An acidic protein surface with only scattered hydrophobic side chains is an awkward thing to bind, because each polar group that a binder covers gives up water and needs a new partner. Such a site, made of helix and loops, was the subject here, on diadenosine hexaphosphate hydrolase from Lactobacillales. All structures and outcomes were computed from models of the interface, and none was measured.

Target sequence: MDYIQNIRKKVGKDKIILNFTCGILNQSGKILLQKRADKGTWGLPGGAIELGESALEALVREFYEETGIEVRAEKLLNVYTKYSDSYPNGDEAQVLTILYLVSSENSISTNFFTSDETLELGFFDHGDIQNIEIVNQQHQDMINDFFENKFPIDR

The starting design was a 94-residue minibinder: VRVVRVTLLPPIERYGARRGRRRSRRRLRRRLTRRQLRRALRAAQAVIERIGASADVEIRIRAFPRDDERVGALVQVPVGDEVYRSIVRLPAND

This is the structural model for those sequences.
Amino acid sequence: MDYIQNIRKKVGKDKIILNFTCGILNQSGKILLQKRADKGTWGLPGGAIELGESALEALVREFYEETGIEVRAEKLLNVYTKYSDSYPNGDEAQVLTILYLVSSENSISTNFFTSDETLELGFFDHGDIQNIEIVNQQHQDMINDFFENKFPIDR
Amino acid sequence: VRVVRVTLLPPIERYGARRGRRRSRRRLRRRLTRRQLRRALRAAQAVIERIGASADVEIRIRAFPRDDERVGALVQVPVGDEVYRSIVRLPAND
């Protein structure tokens, strides 16, 4: 018991599991990424699953809020369970992310896009990914796993 | 460039709208306030200027709830086969 109490002391009592969902919109071999205003780094559209939502409901909502694109899920690609995120106040969270392949009704152009939260949208192939900064290792792994066709994978 | 139509689309309802959610979803009004409409139209004007549209354009505006109980708007400017988008935060209701 003292071991467990010591672990809690180091990571805080409010350590939580955050439930996220992300979507890959593939258009002719390139995937949609967003450049977020808060850090200026690129990532897959998605976000936290709110109480009372399924992962799919959260995905569609977050995708629309961030990009203005209505999507539907084509299939579940993977579930990522062993990632952590740290906050400036010292709190840590374990992050569970459900990744979907999604589609849109129409072809999407990113030639001009503006948002208070998103600086830029773009479509990238695997080679393009090497030239941009991805927000964190989890998004980098999800993107690589998709292009390398590694599903299912335990991460 | 002349704006020939401004369409206020119905607000977004969440995908798979739910029975059994613990808290009620906030219902968005179908009508924007004057301040909200002005903000959305400024965003649309910025899009039109940046793309350099030389033909008449339509503007579509759709409000949606945000997770902070505020209101966002998707502003769309369709030109040919493309739809140009701006996502903005609307001012609170007066």

A script chose the swaps, and each mutant was built from and compared with the incumbent, the best design so far.

The first mutant changed valine 47 to isoleucine in the binder's second helix, where the valine grazed the target's Phe112. The swap was predicted to be harmless, but it brought no gain and was not kept. The isoleucine found no steady partner, so its extra carbon apparently had little to bury.

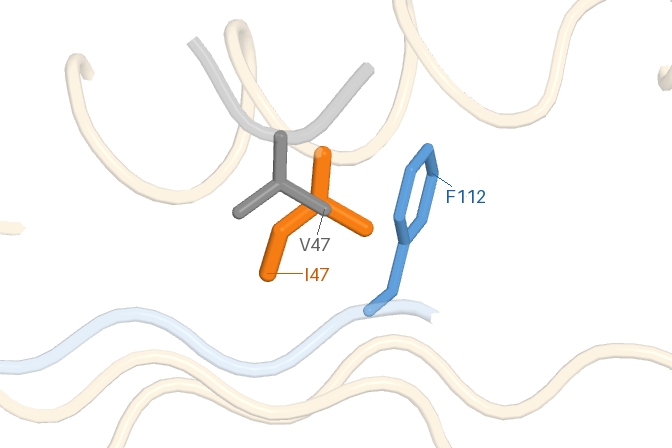
Valine 47 to isoleucine near the target's Phe112, with the old side chain gray, the new one orange and target residues blue. Only one of the repeated predictions is pictured each time, with dashes for its possible hydrogen bonds; the description keeps to bonds found in a majority of the models.

Proline 65 to alanine, in the second strand, replaced a residue that only brushed the target's Glu65. This was predicted to be tolerated, and the incumbent stayed. The mutant's placement on the target was uncertain, however, so its contacts could not be interpreted.

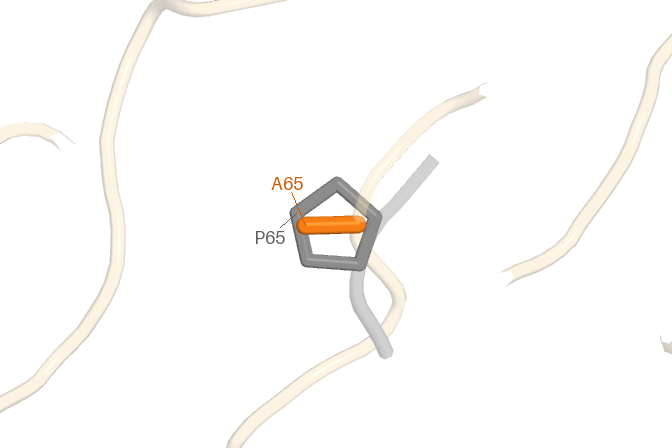
Proline 65 to alanine, with no target residue near enough to draw.

Another mutant combined isoleucine 51 to threonine, arginine 62 to isoleucine and leucine 74 to tyrosine. The helical isoleucine had packed on the target's Phe112, while on the strands the arginine skimmed Tyr64 and the leucine lay against Tyr64 and Gly68. The set was expected to hurt, and no reliable pose emerged. A more polar side chain at 51 or crowding at 74 could have been responsible.

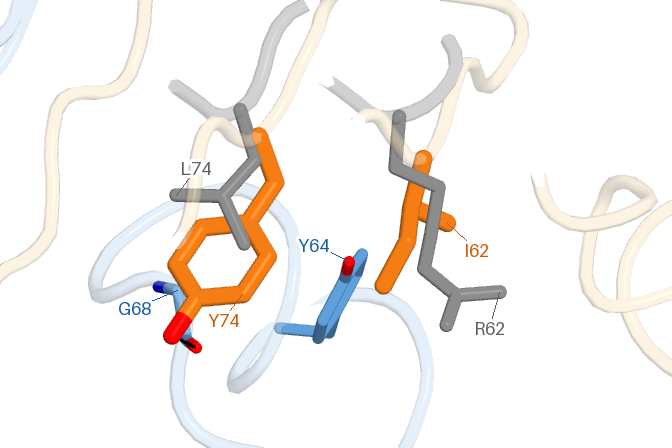
Leucine 74 to tyrosine and arginine 62 to isoleucine, by the target's Tyr64 and Gly68.

Tyrosine 15 to phenylalanine removed a hydroxyl from a binder loop residue resting on the target's Leu56, Glu57 and Val60. It was predicted to be helpful, and this mutant became the incumbent. The ring now packed on Val60, Arg61 and Tyr64, and the binder's Arg14 no longer sat near the like charge of the target's Arg61. Without a hydroxyl to satisfy, the ring probably settled more easily on the helix's nonpolar surfaces.

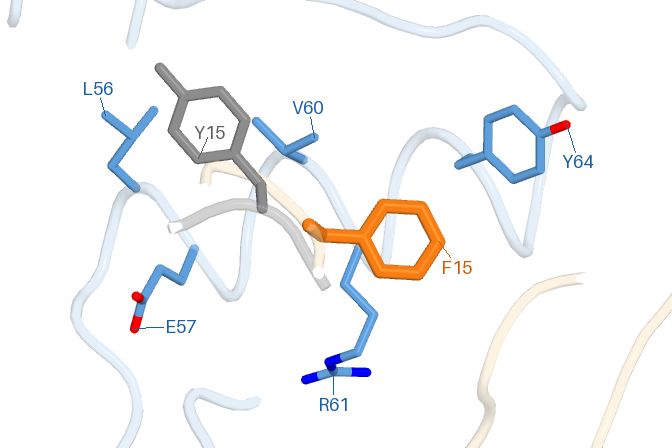
Tyrosine 15 to phenylalanine among the target's Leu56, Glu57, Val60, Arg61 and Tyr64.

Arginine 14 to lysine, phenylalanine 15 to aspartate and proline 65 to glycine came together. The arginine had no steady contact, the ring covered the target's Val60, Arg61 and Tyr64, and the proline grazed Glu65. The combination was predicted to be harmful. The lysine packed on the target's Arg61, but the aspartate lay near Glu57, and the binder's Arg66 lost its salt bridge to the target's Glu117. Trading a packed ring for charge repulsion was a likely cost.

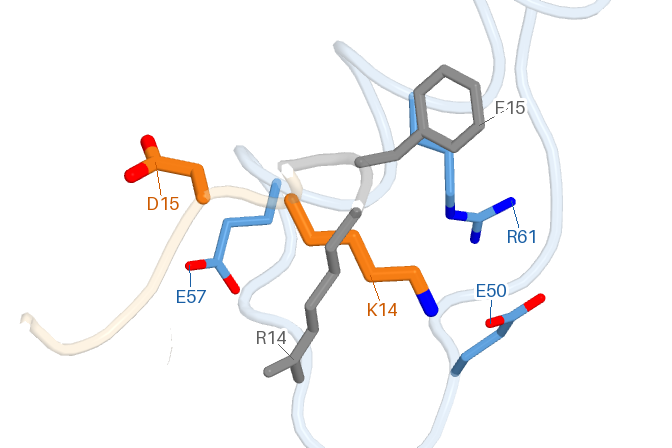
Phenylalanine 15 to aspartate and arginine 14 to lysine, with the target's Glu50, Glu57 and Arg61.

The next mutant carried phenylalanine 15 to glutamate, phenylalanine 64 to histidine, arginine 85 to tyrosine and isoleucine 87 to lysine. Both rings had packed on the target's Tyr64 and its neighbors. In the fourth strand, the arginine and isoleucine made backbone hydrogen bonds to the target's Thr114, and the isoleucine packed on Thr67, Gly68 and Phe113. This was predicted to be severely damaging, with no trustworthy pose. Making several hydrophobic contacts polar at once may explain it.

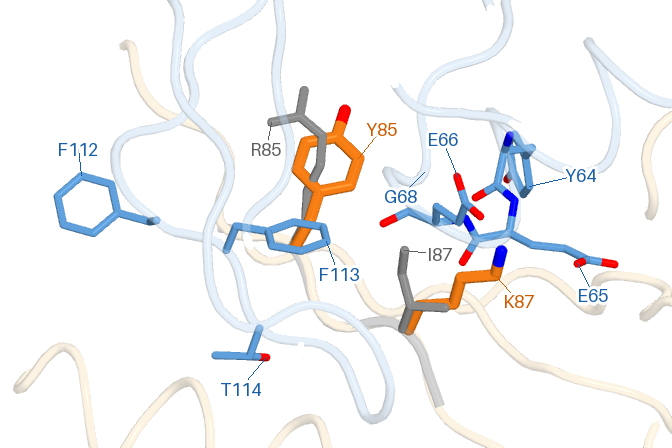
Isoleucine 87 to lysine and arginine 85 to tyrosine, overlaid on the earlier pose near the target's Gly68, Phe112, Phe113 and Thr114.

Phenylalanine 15 to tyrosine restored the hydroxyl on the ring facing the target's helix, alongside valine 47 to alanine and serine 86 to alanine. The valine had brushed the target's Thr114, and the serine hydrogen-bonded to it. These were expected to hurt badly, and the binder could not be placed with confidence. The reversion undid an earlier gain, and losing the serine's hydrogen bond may have added to the cost.

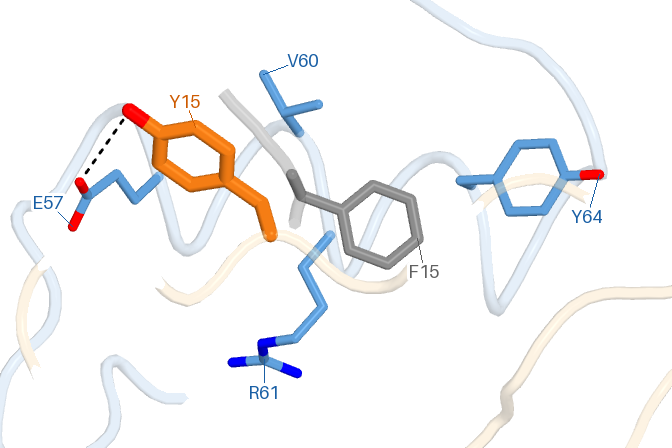
Phenylalanine 15 to tyrosine beside the target's Glu57, Val60, Arg61 and Tyr64.

Valine 47 to alanine was then joined by glutamate 82 to tryptophan and serine 86 to valine. The glutamate, in the fourth strand, had hydrogen-bonded to the target's Ser109 and packed on Phe112, while the other two residues met Thr114. The mutant was predicted to be very harmful and had no dependable pose. Like the previous one, it both shortened position 47 and removed the hydroxyl at 86, so those effects could not be separated.

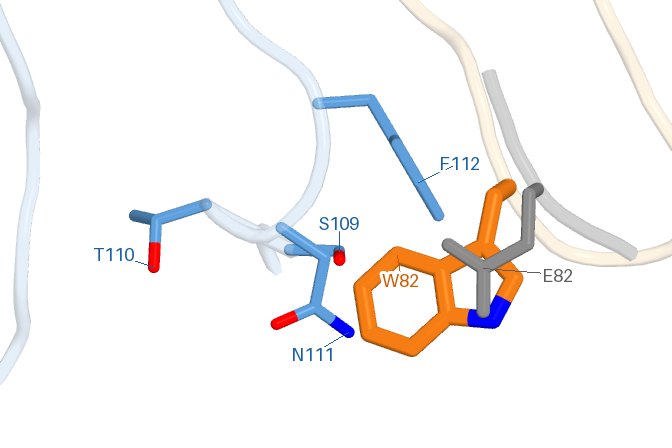
Glutamate 82 to tryptophan, overlaid on the earlier pose by the target's Ser109, Thr110, Asn111 and Phe112.

Valine 3 to isoleucine, arginine 50 to lysine and arginine 66 to tyrosine formed the next set. The loop valine had no steady contact, the helical Arg50 packed on the target's Thr114, and Arg66, in the second strand, formed a salt bridge with Glu117. The set was predicted to be advantageous and became the incumbent. In a shifted pose, the lysine packed on the target's Phe112, and the tyrosine packed on Glu65 while hydrogen-bonding to Glu117. The binder's Arg89 also gained hydrogen bonds to the target's Ser115 and Glu65 backbone. The benefit may have come from this overall refitting.

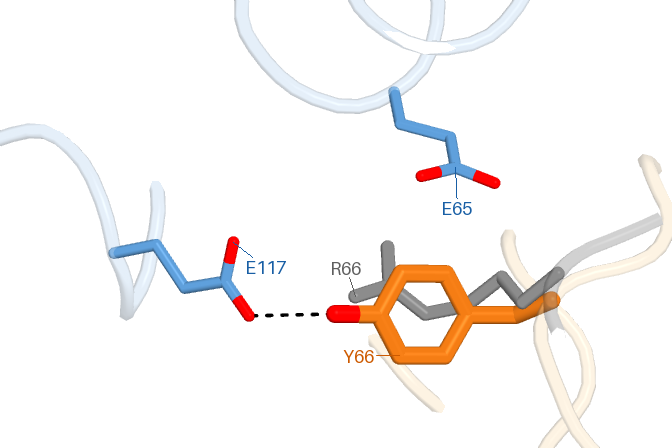
Arginine 66 to tyrosine with the target's Glu65 and Glu117.

Isoleucine 12 to asparagine and glycine 16 to tyrosine, both in the binder's loop, were combined with arginine 85 to valine. The isoleucine had packed on the target's Tyr64, the glycine grazed Glu57, and the arginine lay on Phe113 while pairing its backbone with Thr114. Together they were predicted to be highly damaging. No convincing pose remained to show which swap mattered.

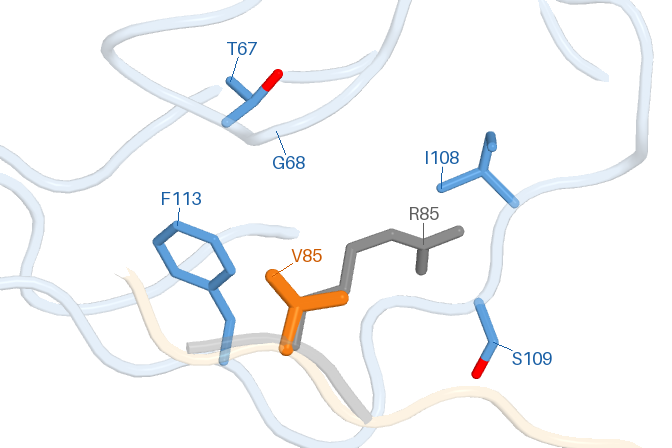
Arginine 85 to valine, overlaid on the earlier pose near the target's Thr67, Gly68, Ile108, Ser109 and Phe113.

Phenylalanine 64 to threonine, leucine 74 to alanine, isoleucine 87 to phenylalanine and arginine 89 to histidine came next. Phe64 and Leu74 had packed on the target's Tyr64, Ile87 sat on its Thr67 and Phe113, and Arg89 formed salt bridges with its Asp116 and Glu117. The mutant was expected to hurt greatly, and its placement was unreliable. Reduced packing and the loss of a positive charge beside the acidic loop were plausible causes.

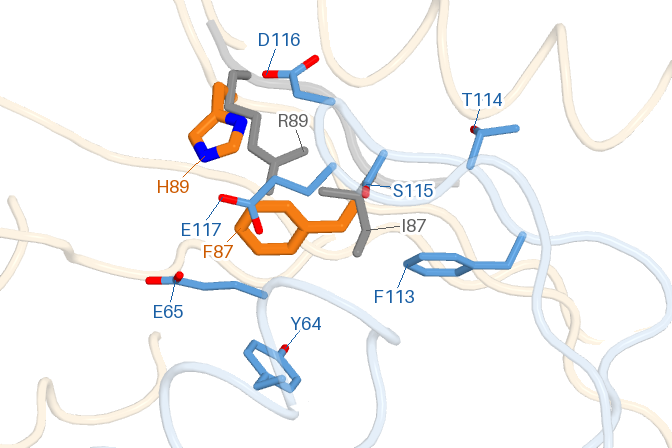
Isoleucine 87 to phenylalanine and arginine 89 to histidine, near the target's Phe113, Thr114, Asp116 and Glu117.

Arginine 23 to isoleucine and serine 24 to histidine altered first-helix residues with no steady contacts. With them came lysine 50 to isoleucine and tyrosine 84 to valine, replacing residues packed on the target's Phe112. The result was predicted to be harmful. The new first-helix residues only skimmed the target, and the valine still touched Phe112, but the isoleucine at 50 did not. Thinner coverage of that ring probably contributed.

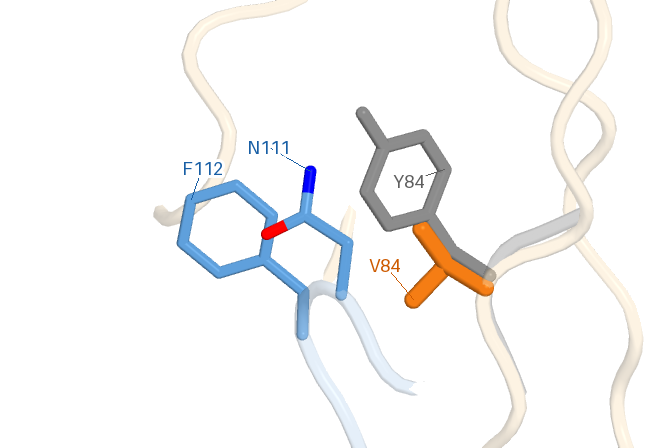
Tyrosine 84 to valine beside the target's Asn111 and Phe112.

Isoleucine 12 to asparagine was then tried alone, at its contact with the target's Tyr64. It was expected to hurt. The asparagine still packed there, suggesting that a polar amide suited the aromatic ring less well than a branched hydrocarbon did.

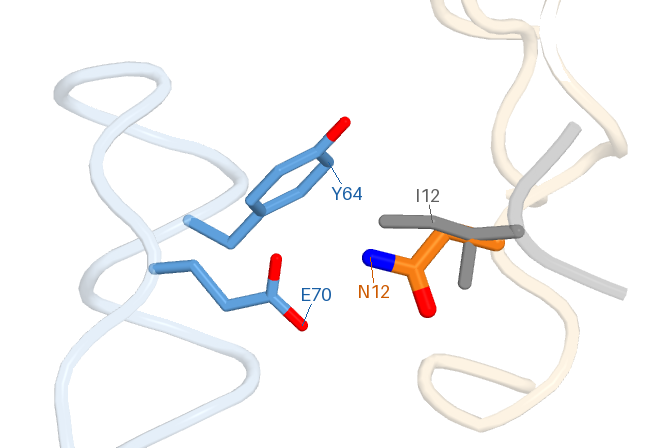
Isoleucine 12 to asparagine with the target's Tyr64 and Glu70.

Glycine 16 to tyrosine was also tried alone, where the glycine had grazed the target's Glu57. It was predicted to be tolerated without a gain, and was not kept. The tyrosine packed on the target's Arg61 and Glu65 and hydrogen-bonded to the latter. However, the binder's Phe64 lost its packing on the target's Tyr64, as did the binder's Tyr66 on Glu65, so gains and losses may have cancelled.

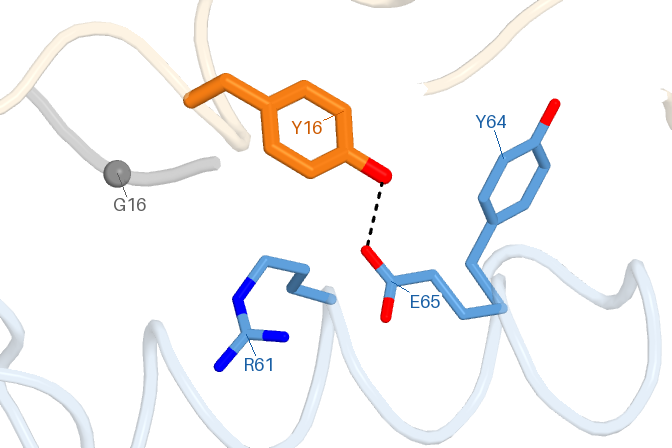
Glycine 16 to tyrosine, with the old binder overlaid on the new pose by the target's Arg61, Tyr64 and Glu65.

Serine 24 to proline, arginine 25 to asparagine, phenylalanine 64 to methionine and valine 83 to isoleucine were made together. The serine had no steady partner, the arginine formed a salt bridge with the target's Glu50, the ring packed on Tyr64 and Glu65, and the valine brushed Ser109. This was predicted to be very damaging and gave no credible pose. Proline may have disrupted the first helix, compounding the loss of a charge and a ring.

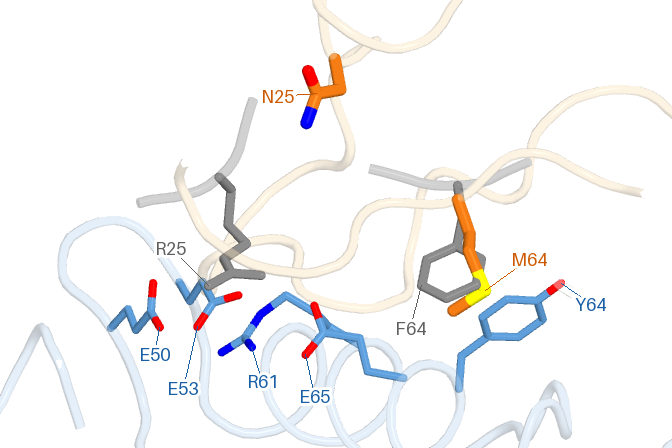
Phenylalanine 64 to methionine and arginine 25 to asparagine, overlaid on the earlier pose near the target's Glu50, Tyr64 and Glu65.

Another set comprised phenylalanine 15 to histidine, serine 24 to glycine, arginine 62 to lysine and valine 79 to alanine. The ring had packed on the target's Arg61 and Tyr64, the arginine skimmed Tyr64, and the others lacked steady contacts. It was expected to hurt severely, and the pose was uncertain. A more polar ring at 15 was one suspect, though the other swaps could have loosened the fold.

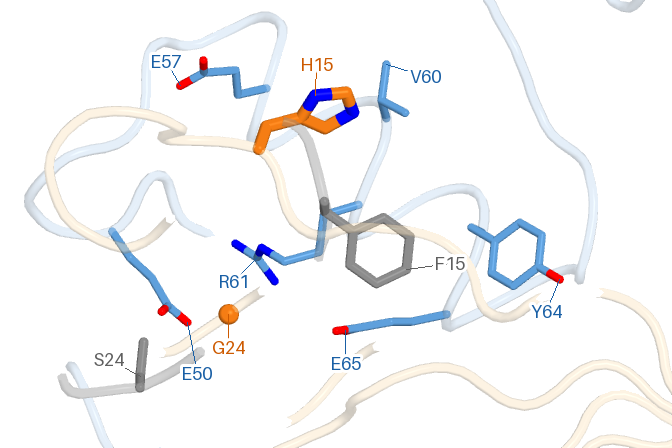
Phenylalanine 15 to histidine and serine 24 to glycine, overlaid on the earlier pose near the target's Glu50, Val60, Arg61 and Tyr64.

Arginine 25 to glutamine, valine 47 to asparagine and arginine 85 to asparagine replaced residues that, respectively, paired with the target's Glu50, grazed Thr114 and packed on Phe113. The mutant was predicted to be harmful. The asparagine at 47 packed on the target's Thr114, and the one at 85 kept its packing and added a hydrogen bond to the Thr67 backbone. The glutamine merely brushed Leu51, so the lost salt bridge may have outweighed those additions.

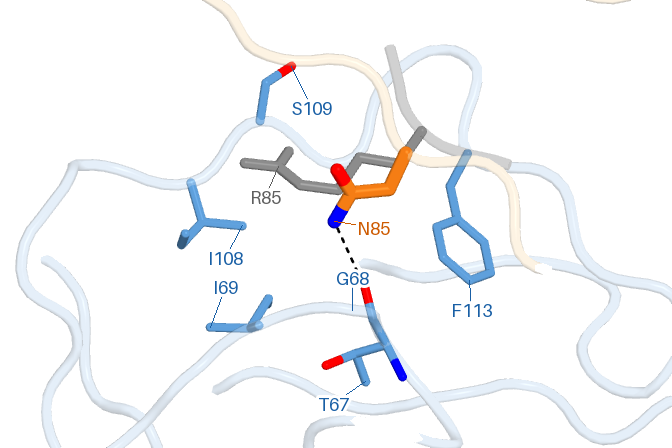
Arginine 85 to asparagine among the target's Thr67, Gly68, Ile108 and Phe113.

Glycine 16 to tyrosine and arginine 85 to valine returned, with arginine 31 to glycine and valine 88 to isoleucine. The glycine had grazed the target's Glu57, Arg85 lay on its Phe113, and the other two had no steady contacts. This set was predicted to be strongly advantageous and became the incumbent. The pose shifted, with the tyrosine again engaging the target's Arg61 and Glu65. The new valine packed on Ile108 and Phe113 and kept the backbone pairing with Thr114, while the new isoleucine brushed Asp116. The binder's Arg21 gained a salt bridge to the target's Glu50.

A branched hydrocarbon at 85 plausibly suited that nonpolar patch, but no swap could take sole credit. The same swaps at 16 and 85 had fared very poorly alongside asparagine 12, so their value apparently depended on context.

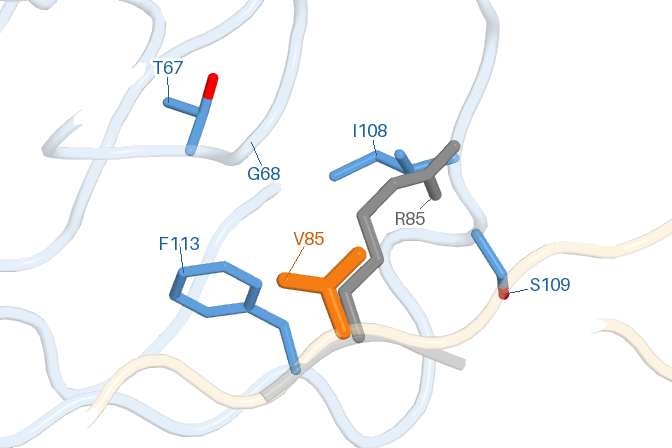
Arginine 85 to valine among the target's Thr67, Gly68, Ile108, Ser109 and Phe113.

That mutant was the best overall, with a confidently modelled interface and a large predicted advantage over the start. It carried Ile3, Phe15, Tyr16, Gly31, Lys50, Tyr66, Val85 and Ile88.

Final sequence: VRIVRVTLLPPIERFYARRGRRRSRRRLRRGLTRRQLRRALRAAQAVIEKIGASADVEIRIRAFPYDDERVGALVQVPVGDEVYVSIIRLPAND

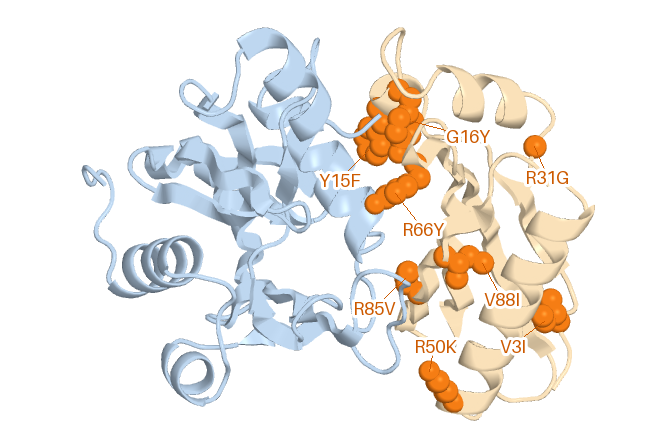
The whole final complex, with the target pale blue, the binder pale orange and side chains that differ from the start as orange spheres.

The predictions favored hydrophobic cover for the target's helix around Val60, Arg61 and Tyr64. The clearest evidence supported the binder's Ile12 and Phe15, with Phe64 and Leu74 packing nearby and Tyr16 reaching the target's Glu65. They also favored a fourth strand paired with the target's backbone at Thr114 and Asp116, with branched side chains at 85 and 87 against the target's Phe113 and a serine at 86 bonded to Thr114. The binder's Lys50, Ile51 and Tyr84 covered the target's Phe112, while its Arg19, Arg21, Tyr66 and Arg89 supplied positive charges or hydrogen bonds to the surrounding acids.

The models argued against polar replacements at binder positions 12 and 15. Less certainly, since the evidence came from combined swaps, they disfavored losing the ring at 64, the hydroxyl at 86, the packing on the target's Phe112 or arginines paired with its acidic residues.